An antibody against this site on the ribonuclease P protein component from Alistipes faces a mixed chemical problem: exposed hydrophobic side chains lie among arginines, aspartates and polar backbone groups, which are costly to bury without a partner. Any verdict on binding here is a prediction from a modelled interface, with structures and outcomes both computed rather than measured.

Target: MSQIEPATLPKSERLHSLAAVRRLFTDGDSGFVYPFRYNVFIESSTSPSVEVLFSVPKRNHKRANKRNLLRRRTKEAYRLNKSTLSAAAQAKGVSVDISFVYSTKEVLPYKTIANAVSKILAEIALRA

Starting antibody Fv: VH: EVQLVESGGGLVQPGGSLRLSCAASGFTYDGYNMHWVRQAPGKGLEWLGEIVELLGIADYADSVKGRFTISADTSKNTAYLQMNSLRAEDTAVYYCARRPDEPGQRAFLYWGQGTLVTVSS VL: DIQMTQSPSSLSASVGDRVTITCRASQDISYYLAWYQQKPGKAPKLLIYSASSLESGVPSRFSGSGSGTDFTLTISSLQPEDFATYYCQQTYTTPTTFGQGTKVEIK

Predicted complex (target, then binder):
Amino acid sequence: MSQIEPATLPKSERLHSLAAVRRLFTDGDSGFVYPFRYNVFIESSTSPSVEVLFSVPKRNHKRANKRNLLRRRTKEAYRLNKSTLSAAAQAKGVSVDISFVYSTKEVLPYKTIANAVSKILAEIALRA
Amino acid sequence: EVQLVESGGGLVQPGGSLRLSCAASGFTYDGYNMHWVRQAPGKGLEWLGEIVELLGIADYADSVKGRFTISADTSKNTAYLQMNSLRAEDTAVYYCARRPDEPGQRAFLYWGQGTLVTVSS
Amino acid sequence: DIQMTQSPSSLSASVGDRVTITCRASQDISYYLAWYQQKPGKAPKLLIYSASSLESGVPSRFSGSGSGTDFTLTISSLQPEDFATYYCQQTYTTPTTFGQGTKVEIK
Repeated sequence: MSQIEPATLPKSERLHSLAAVRRLFTDGDSGFVYPFRYNVFIESSTSPSVEVLFSVPKRNHKRANKRNLLRRRTKEAYRLNKSTLSAAAQAKGVSVDISFVYSTKEVLPYKTIANAVSKILAEIALRA
Repeated sequence: EVQLVESGGGLVQPGGSLRLSCAASGFTYDGYNMHWVRQAPGKGLEWLGEIVELLGIADYADSVKGRFTISADTSKNTAYLQMNSLRAEDTAVYYCARRPDEPGQRAFLYWGQGTLVTVSS
Repeated sequence: DIQMTQSPSSLSASVGDRVTITCRASQDISYYLAWYQQKPGKAPKLLIYSASSLESGVPSRFSGSGSGTDFTLTISSLQPEDFATYYCQQTYTTPTTFGQGTKVEIK
């Protein structure tokens, strides 16, 4: 899998469609749990799923190695905490699109990132 | 304290151009979507478009598509509305507006004071 | 595009009256509806978001209800400062759209 990062939009690992990404940022619900701004879009689906976008804006972190580090920490936190949301989506018959946008200039440790990701996923699962 | 301040309004002839600015301050972080809304004298509110600052892409109402362009300079926390081929019906007070970052809250909590554009010969 | 229809377009009422304004969406918008108050020469002020959630600092005499396609703004006891025009807005999908407005006049 390529690790190429776009100039203005970080590489999506699961959310591929430009139309779906545009919809997520225009019609989704936004929220903030430090250090993340997040967006969520939920719709009824006969094939329930959860798809995610991880973004580390280049304007806040100009060095690619730092952006990759922060993305890896966020992705790992997501993998370890996604099961509750995945179960809720299946039970409710919905598909969920999520973006995690890292919105601080600080390079935060994994524990801080993981706590935020866990909180965001729990909040979304309650709404699903 | 969150503030939005529009500027750049004034008198312009039909067929002319004008650029409005919306300066944002008091936000804890940047990358918000900025919206433009106008109100003709004695009329209701009309959404014109939005820019998704993270993606650098904009959406427009059909009434202005092709004539108006929304852009942003995130280093200045400023959004712009470039208005071309202006017509008398574009006469209005122009507002910029933003949503808060709260789940399920999609309403425009933050508005600027508005700037008047008059298109007249 | 989703059309929002407000009713009535204007009304006159006395201080203390219960005032009800309705807004109907041309399709299901769930609870994604906002209400605004606007006084002459001023920007709109958010009153209600998500159909029924009262914005901070807004007097409790304002309330919102409804979901799907039919929504209501209620002012339980009209005050002189409530003279204004009221707008609904669907916030369900782009392009976001506003109702035509309801002008409330105090007798």

H: and L: mark the antibody's heavy and light chains, and unprefixed residues belong to the target. Numbering runs sequentially along each chain. Each step was made on, and compared with, the best design so far, called the parent sequence.

Step 1, H:L55V in CDR-H2, was disfavored by the calculation. H:Leu55 had rested against Val21 and Phe25 on a target helix, whereas the shorter valine only grazed Val21. Losing the reach to Phe25 probably outweighed new packing elsewhere.

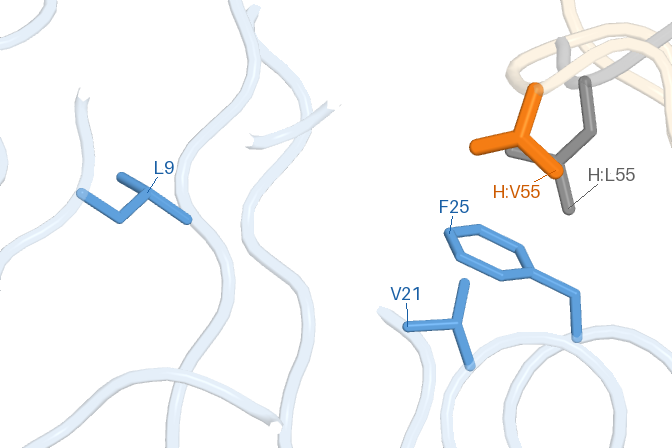
H:L55V beside Val21 and Phe25, with the old side chain gray, the new one orange and target residues blue. Dashes in these pictures mark polar contacts in a single prediction; the text counts only contacts that most of the models share.

Step 2, H:G31N + H:Y32Q + H:E50D + L:Y32F, underperformed in silico. H:Asn31 engaged Arg37 and Asn39, but H:Gln32 lost the tyrosine's packing against Arg37. The pose shifted, and H:Asp50 paired with Arg22 while H:Ala58 and H:Asp59 lost their bonds to it. The new salt bridge thus looked more like an exchange than a gain.

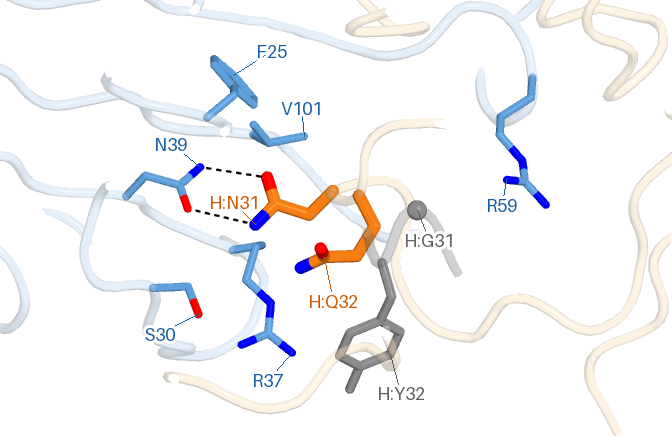
H:G31N + H:Y32Q near Arg37, Asn39 and Arg59.

With step 3, H:E102I in CDR-H3, the modelled interface improved, giving a new parent sequence. The glutamate had only brushed Ser30 and Gly31, whereas H:Ile102 formed a backbone-to-backbone hydrogen bond with Ser30. A beta-branched residue may have favored the extended shape needed to meet that target strand.

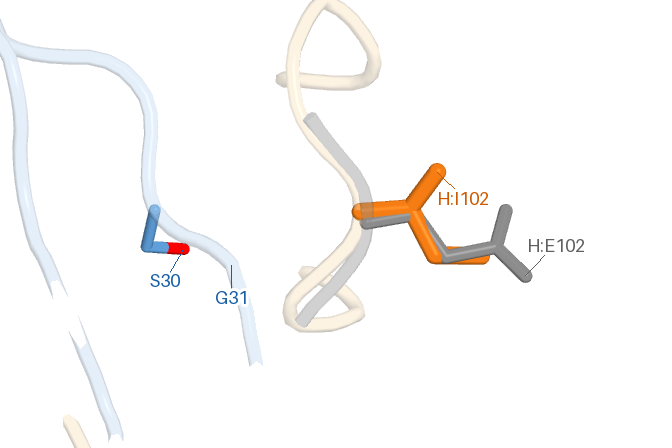
H:E102I alongside Ser30 and Gly31.

Step 4, H:T28D + H:G31I + H:Q105N + L:Y92L, was predicted to be helpful and was carried forward. In CDR-H1, H:Ile31 traded the glycine's backbone hydrogen bond to Arg37 for packing against Pro57, Arg59 and Val101. The other new residues made little or no contact. Added burial was a plausible cause, although no replacement was tested alone.

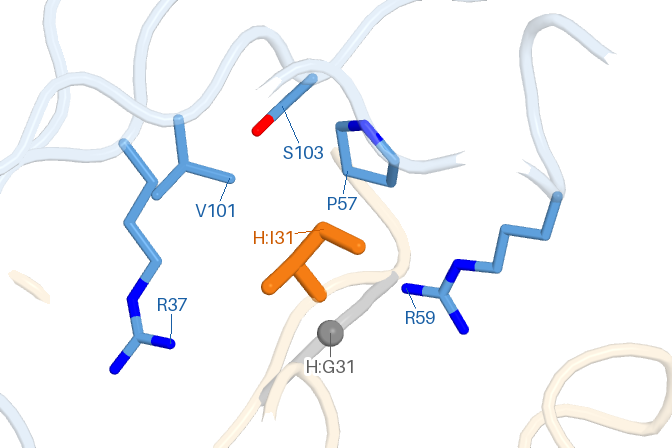
H:G31I among Arg37, Pro57, Arg59 and Val101.

Step 5, L:T93K in CDR-L3, left predicted affinity about the same and was not kept. The threonine had hydrogen-bonded to Asp27, which the lysine hardly touched. An opposite charge nearby was not enough to create a salt bridge.

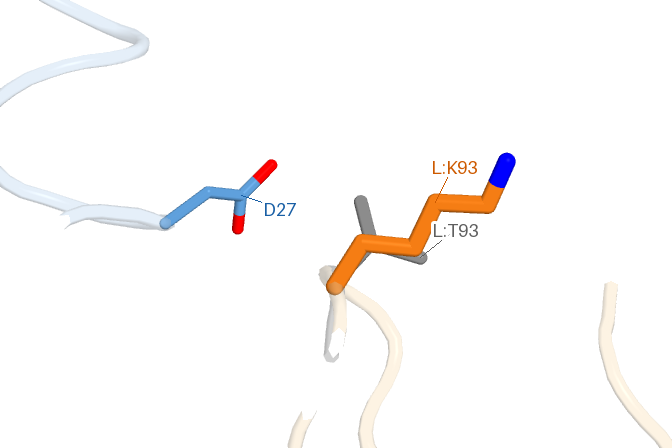
L:T93K next to Asp27.

Step 6, H:D30G in CDR-H1, was predicted to be harmless, and the parent sequence stayed. The aspartate's salt bridge to Arg59 vanished, as did the packing of H:Ile31. Meanwhile H:Tyr32 picked up Arg37, Val101 and Ser103, which may have compensated.

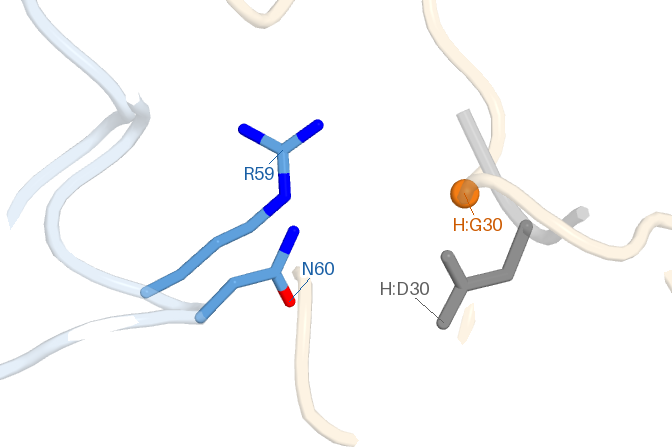
H:D30G with Arg59 and Asn60.

In step 7, H:I31L + H:I57T + H:R99Y + H:P103V, the modelled interface deteriorated sharply. H:Leu31 lay against Ser103 instead of Pro57, Arg59 and Val101, H:Thr57 scarcely reached Arg22, and H:Tyr99 lost the arginine's hydrogen bond to the Thr26 backbone. H:Val103 gained a backbone bond with Ser30 and packing against Tyr38, apparently too little to offset the combined losses.

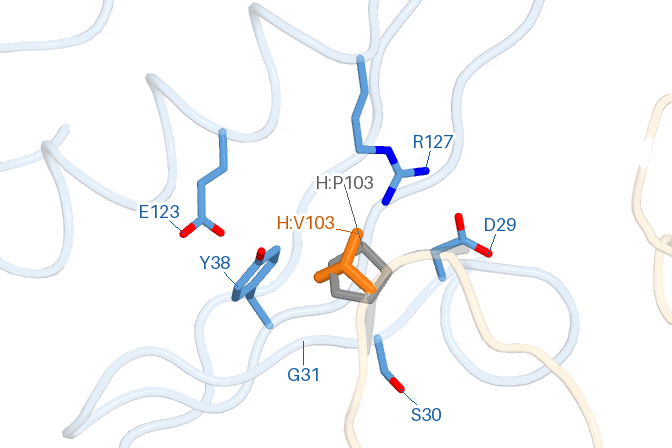
H:P103V near Ser30, Tyr38 and Arg127.

Step 8, H:Y29F + H:D30G + H:E53V + H:G56N, outperformed the parent sequence in silico and took its place. H:Phe29 gave up the tyrosine's packing against Phe32, Arg37 and Ser103, and the salt bridges from H:Asp30 and H:Glu53 to Arg59 disappeared. Instead, H:Asp28 paired with Arg59 and hydrogen-bonded to Asn60, while the H:Ile31 backbone bonded to Arg37. Neither H:Val53 nor H:Asn56 made a lasting contact. CDR-H1 may have settled better with fewer acids crowding one arginine, but the contacts alone did not explain the gain.

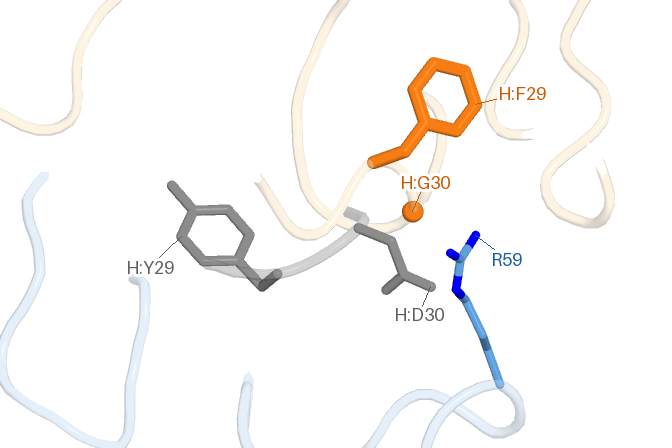
H:Y29F + H:D30G near Arg59, with the old binder laid onto the new pose.

Step 9, L:L92I in CDR-L3, made no appreciable difference to the calculation and was dropped. Both isomers merely skimmed Asp27, so moving the branch point presumably had little to act on.

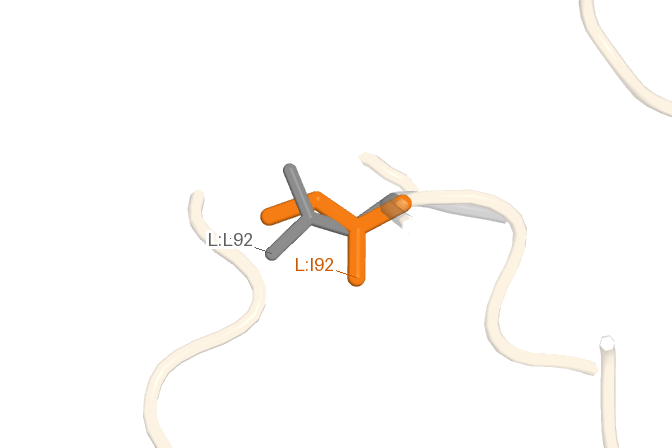
L:L92I, with no target residue close enough to draw.

After step 10, H:F29N + H:L54W + H:A58D + H:D59Y, predicted affinity decreased greatly. H:Trp54 kept Phe25 and Val101 but exchanged Pro57 for Arg37, and H:Tyr59 replaced the salt bridge to Arg22 with a hydrogen bond and packing. Contacts at the other replaced positions changed little. The pose moved, and CDR-H1 lost its bonds to Arg37, Arg59 and Asn60, possibly because the indole was too bulky for the leucine's space.

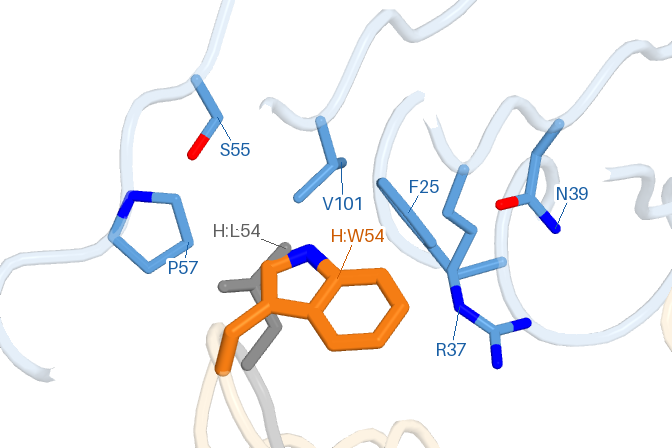
H:L54W among Phe25, Arg37, Pro57 and Val101.

Step 11, H:A107G in CDR-H3, was neutral in silico and was not retained. Neither residue held any consistent contact with the target.

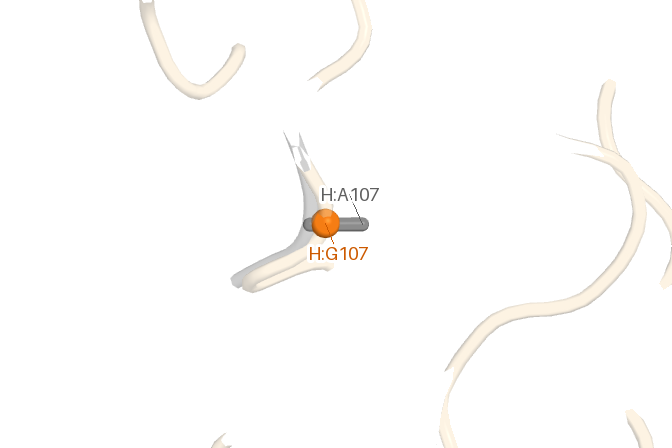
H:A107G, with no target residue within drawing range.

Step 12, H:I57E in CDR-H2, was predicted to be harmless but no better, so the parent sequence stood. Glutamate preserved the packing against Arg22 and added a salt bridge. The cost of desolvating a carboxylate may have cancelled the benefit, especially as H:Asp59 already paired with that arginine.

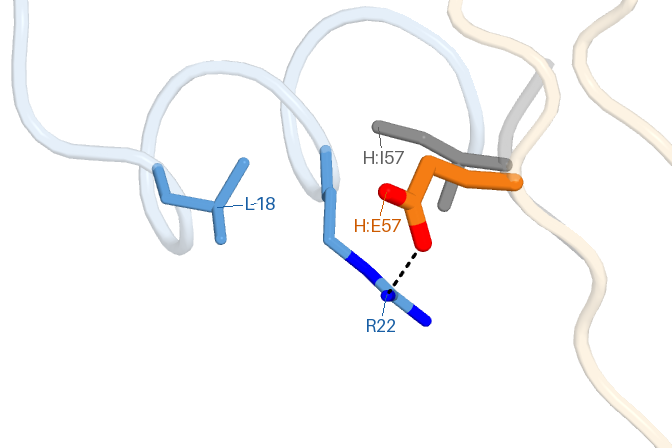
H:I57E beside Leu18 and Arg22.

Step 13, H:N33M + H:E50Q + H:D101N + H:P103H, was strongly disfavored by the calculation. No reliable pose emerged, so new contacts could not be read. In the parent sequence, H:Asn33 bonded to the Phe25 backbone, H:Glu50 lay against Thr26, H:Asp101 paired with Arg37, and H:Pro103 touched Gly31 and Arg127. Disturbing any of these could have contributed.

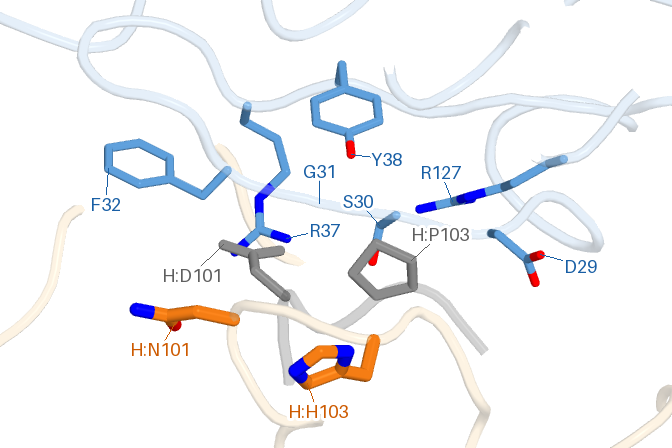
H:D101N + H:P103H with Gly31, Phe32, Arg37 and Arg127.

Step 14, H:D101E in CDR-H3, was predicted to be harmful. Glutamate retained the salt bridge to Arg37, but moved from Gly31 and Phe32 onto Ser30, and H:Pro100 lost its backbone hydrogen bond to Ser30. With charge unchanged, the extra methylene probably spoiled the loop's fit along the strand.

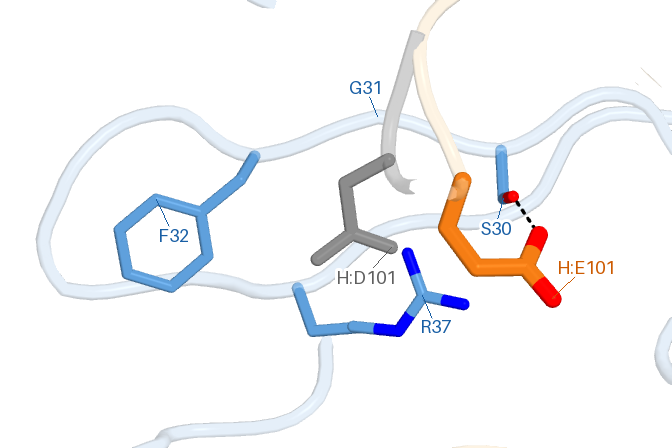
H:D101E near Ser30, Gly31, Phe32 and Arg37.

Step 15, H:Y32F + H:V52L + H:R106Y + L:T93S, underperformed by a wide margin in silico. The variant could not be placed with confidence. The original residues had contacted Arg37, Phe25, Asp27 and Asp29. Losing the bonds from H:Arg106 to Asp29 and the Asp27 backbone was a reasonable suspect, though that replacement was never isolated.

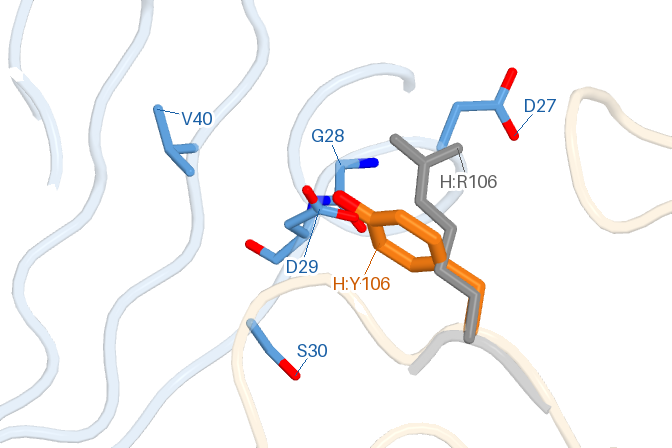
H:R106Y near Asp27 and Asp29, with the variant laid onto the earlier design's pose.

The best design was the one from step 8, which combined the replacements of steps 3, 4 and 8. Its interface was confidently modelled, and it far outperformed the starting antibody in silico.

Final sequence: VH: EVQLVESGGGLVQPGGSLRLSCAASGFDFGIYNMHWVRQAPGKGLEWLGEIVVLLNIADYADSVKGRFTISADTSKNTAYLQMNSLRAEDTAVYYCARRPDIPGNRAFLYWGQGTLVTVSS VL: DIQMTQSPSSLSASVGDRVTITCRASQDISYYLAWYQQKPGKAPKLLIYSASSLESGVPSRFSGSGSGTDFTLTISSLQPEDFATYYCQQTLTTPTTFGQGTKVEIK

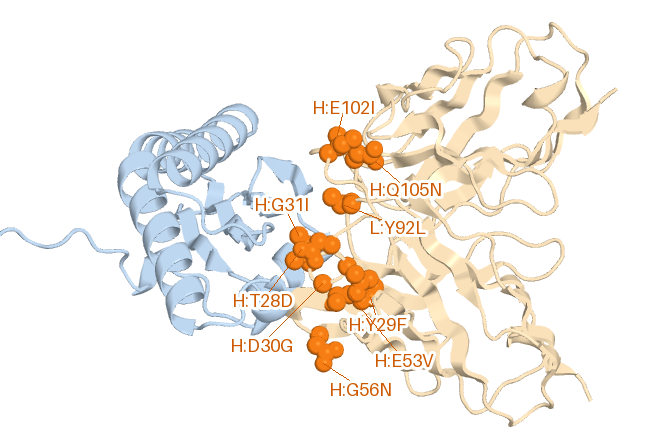
The whole final complex, with the target pale blue, the binder pale orange and side chains that differ from the start as orange spheres.

Overall, the predictions favored moderately sized aliphatic residues over the hydrophobic patch: H:Val52, H:Leu54 and H:Leu55 around Phe25, and H:Ile31 against Val101 and Arg37. Around that patch, they favored well-placed countercharges: H:Asp59 for Arg22, H:Asp28 for Arg59, the short H:Asp101 for Arg37, and H:Arg106 for Asp29. The preferred design also satisfied target backbone groups through H:Asn33, H:Arg99 and H:Arg106, carried isoleucine rather than glutamate at H:102, and met Asp27 with L:Thr93 and L:Thr94.

The calculations argued against shortening H:Leu55 or lengthening H:Asp101. Less certainly, since the replacements came in groups, they argued against enlarging H:Leu54 or stripping CDR-H3 of its charged contacts. Extra charges beside target residues that already had partners brought no predicted gain.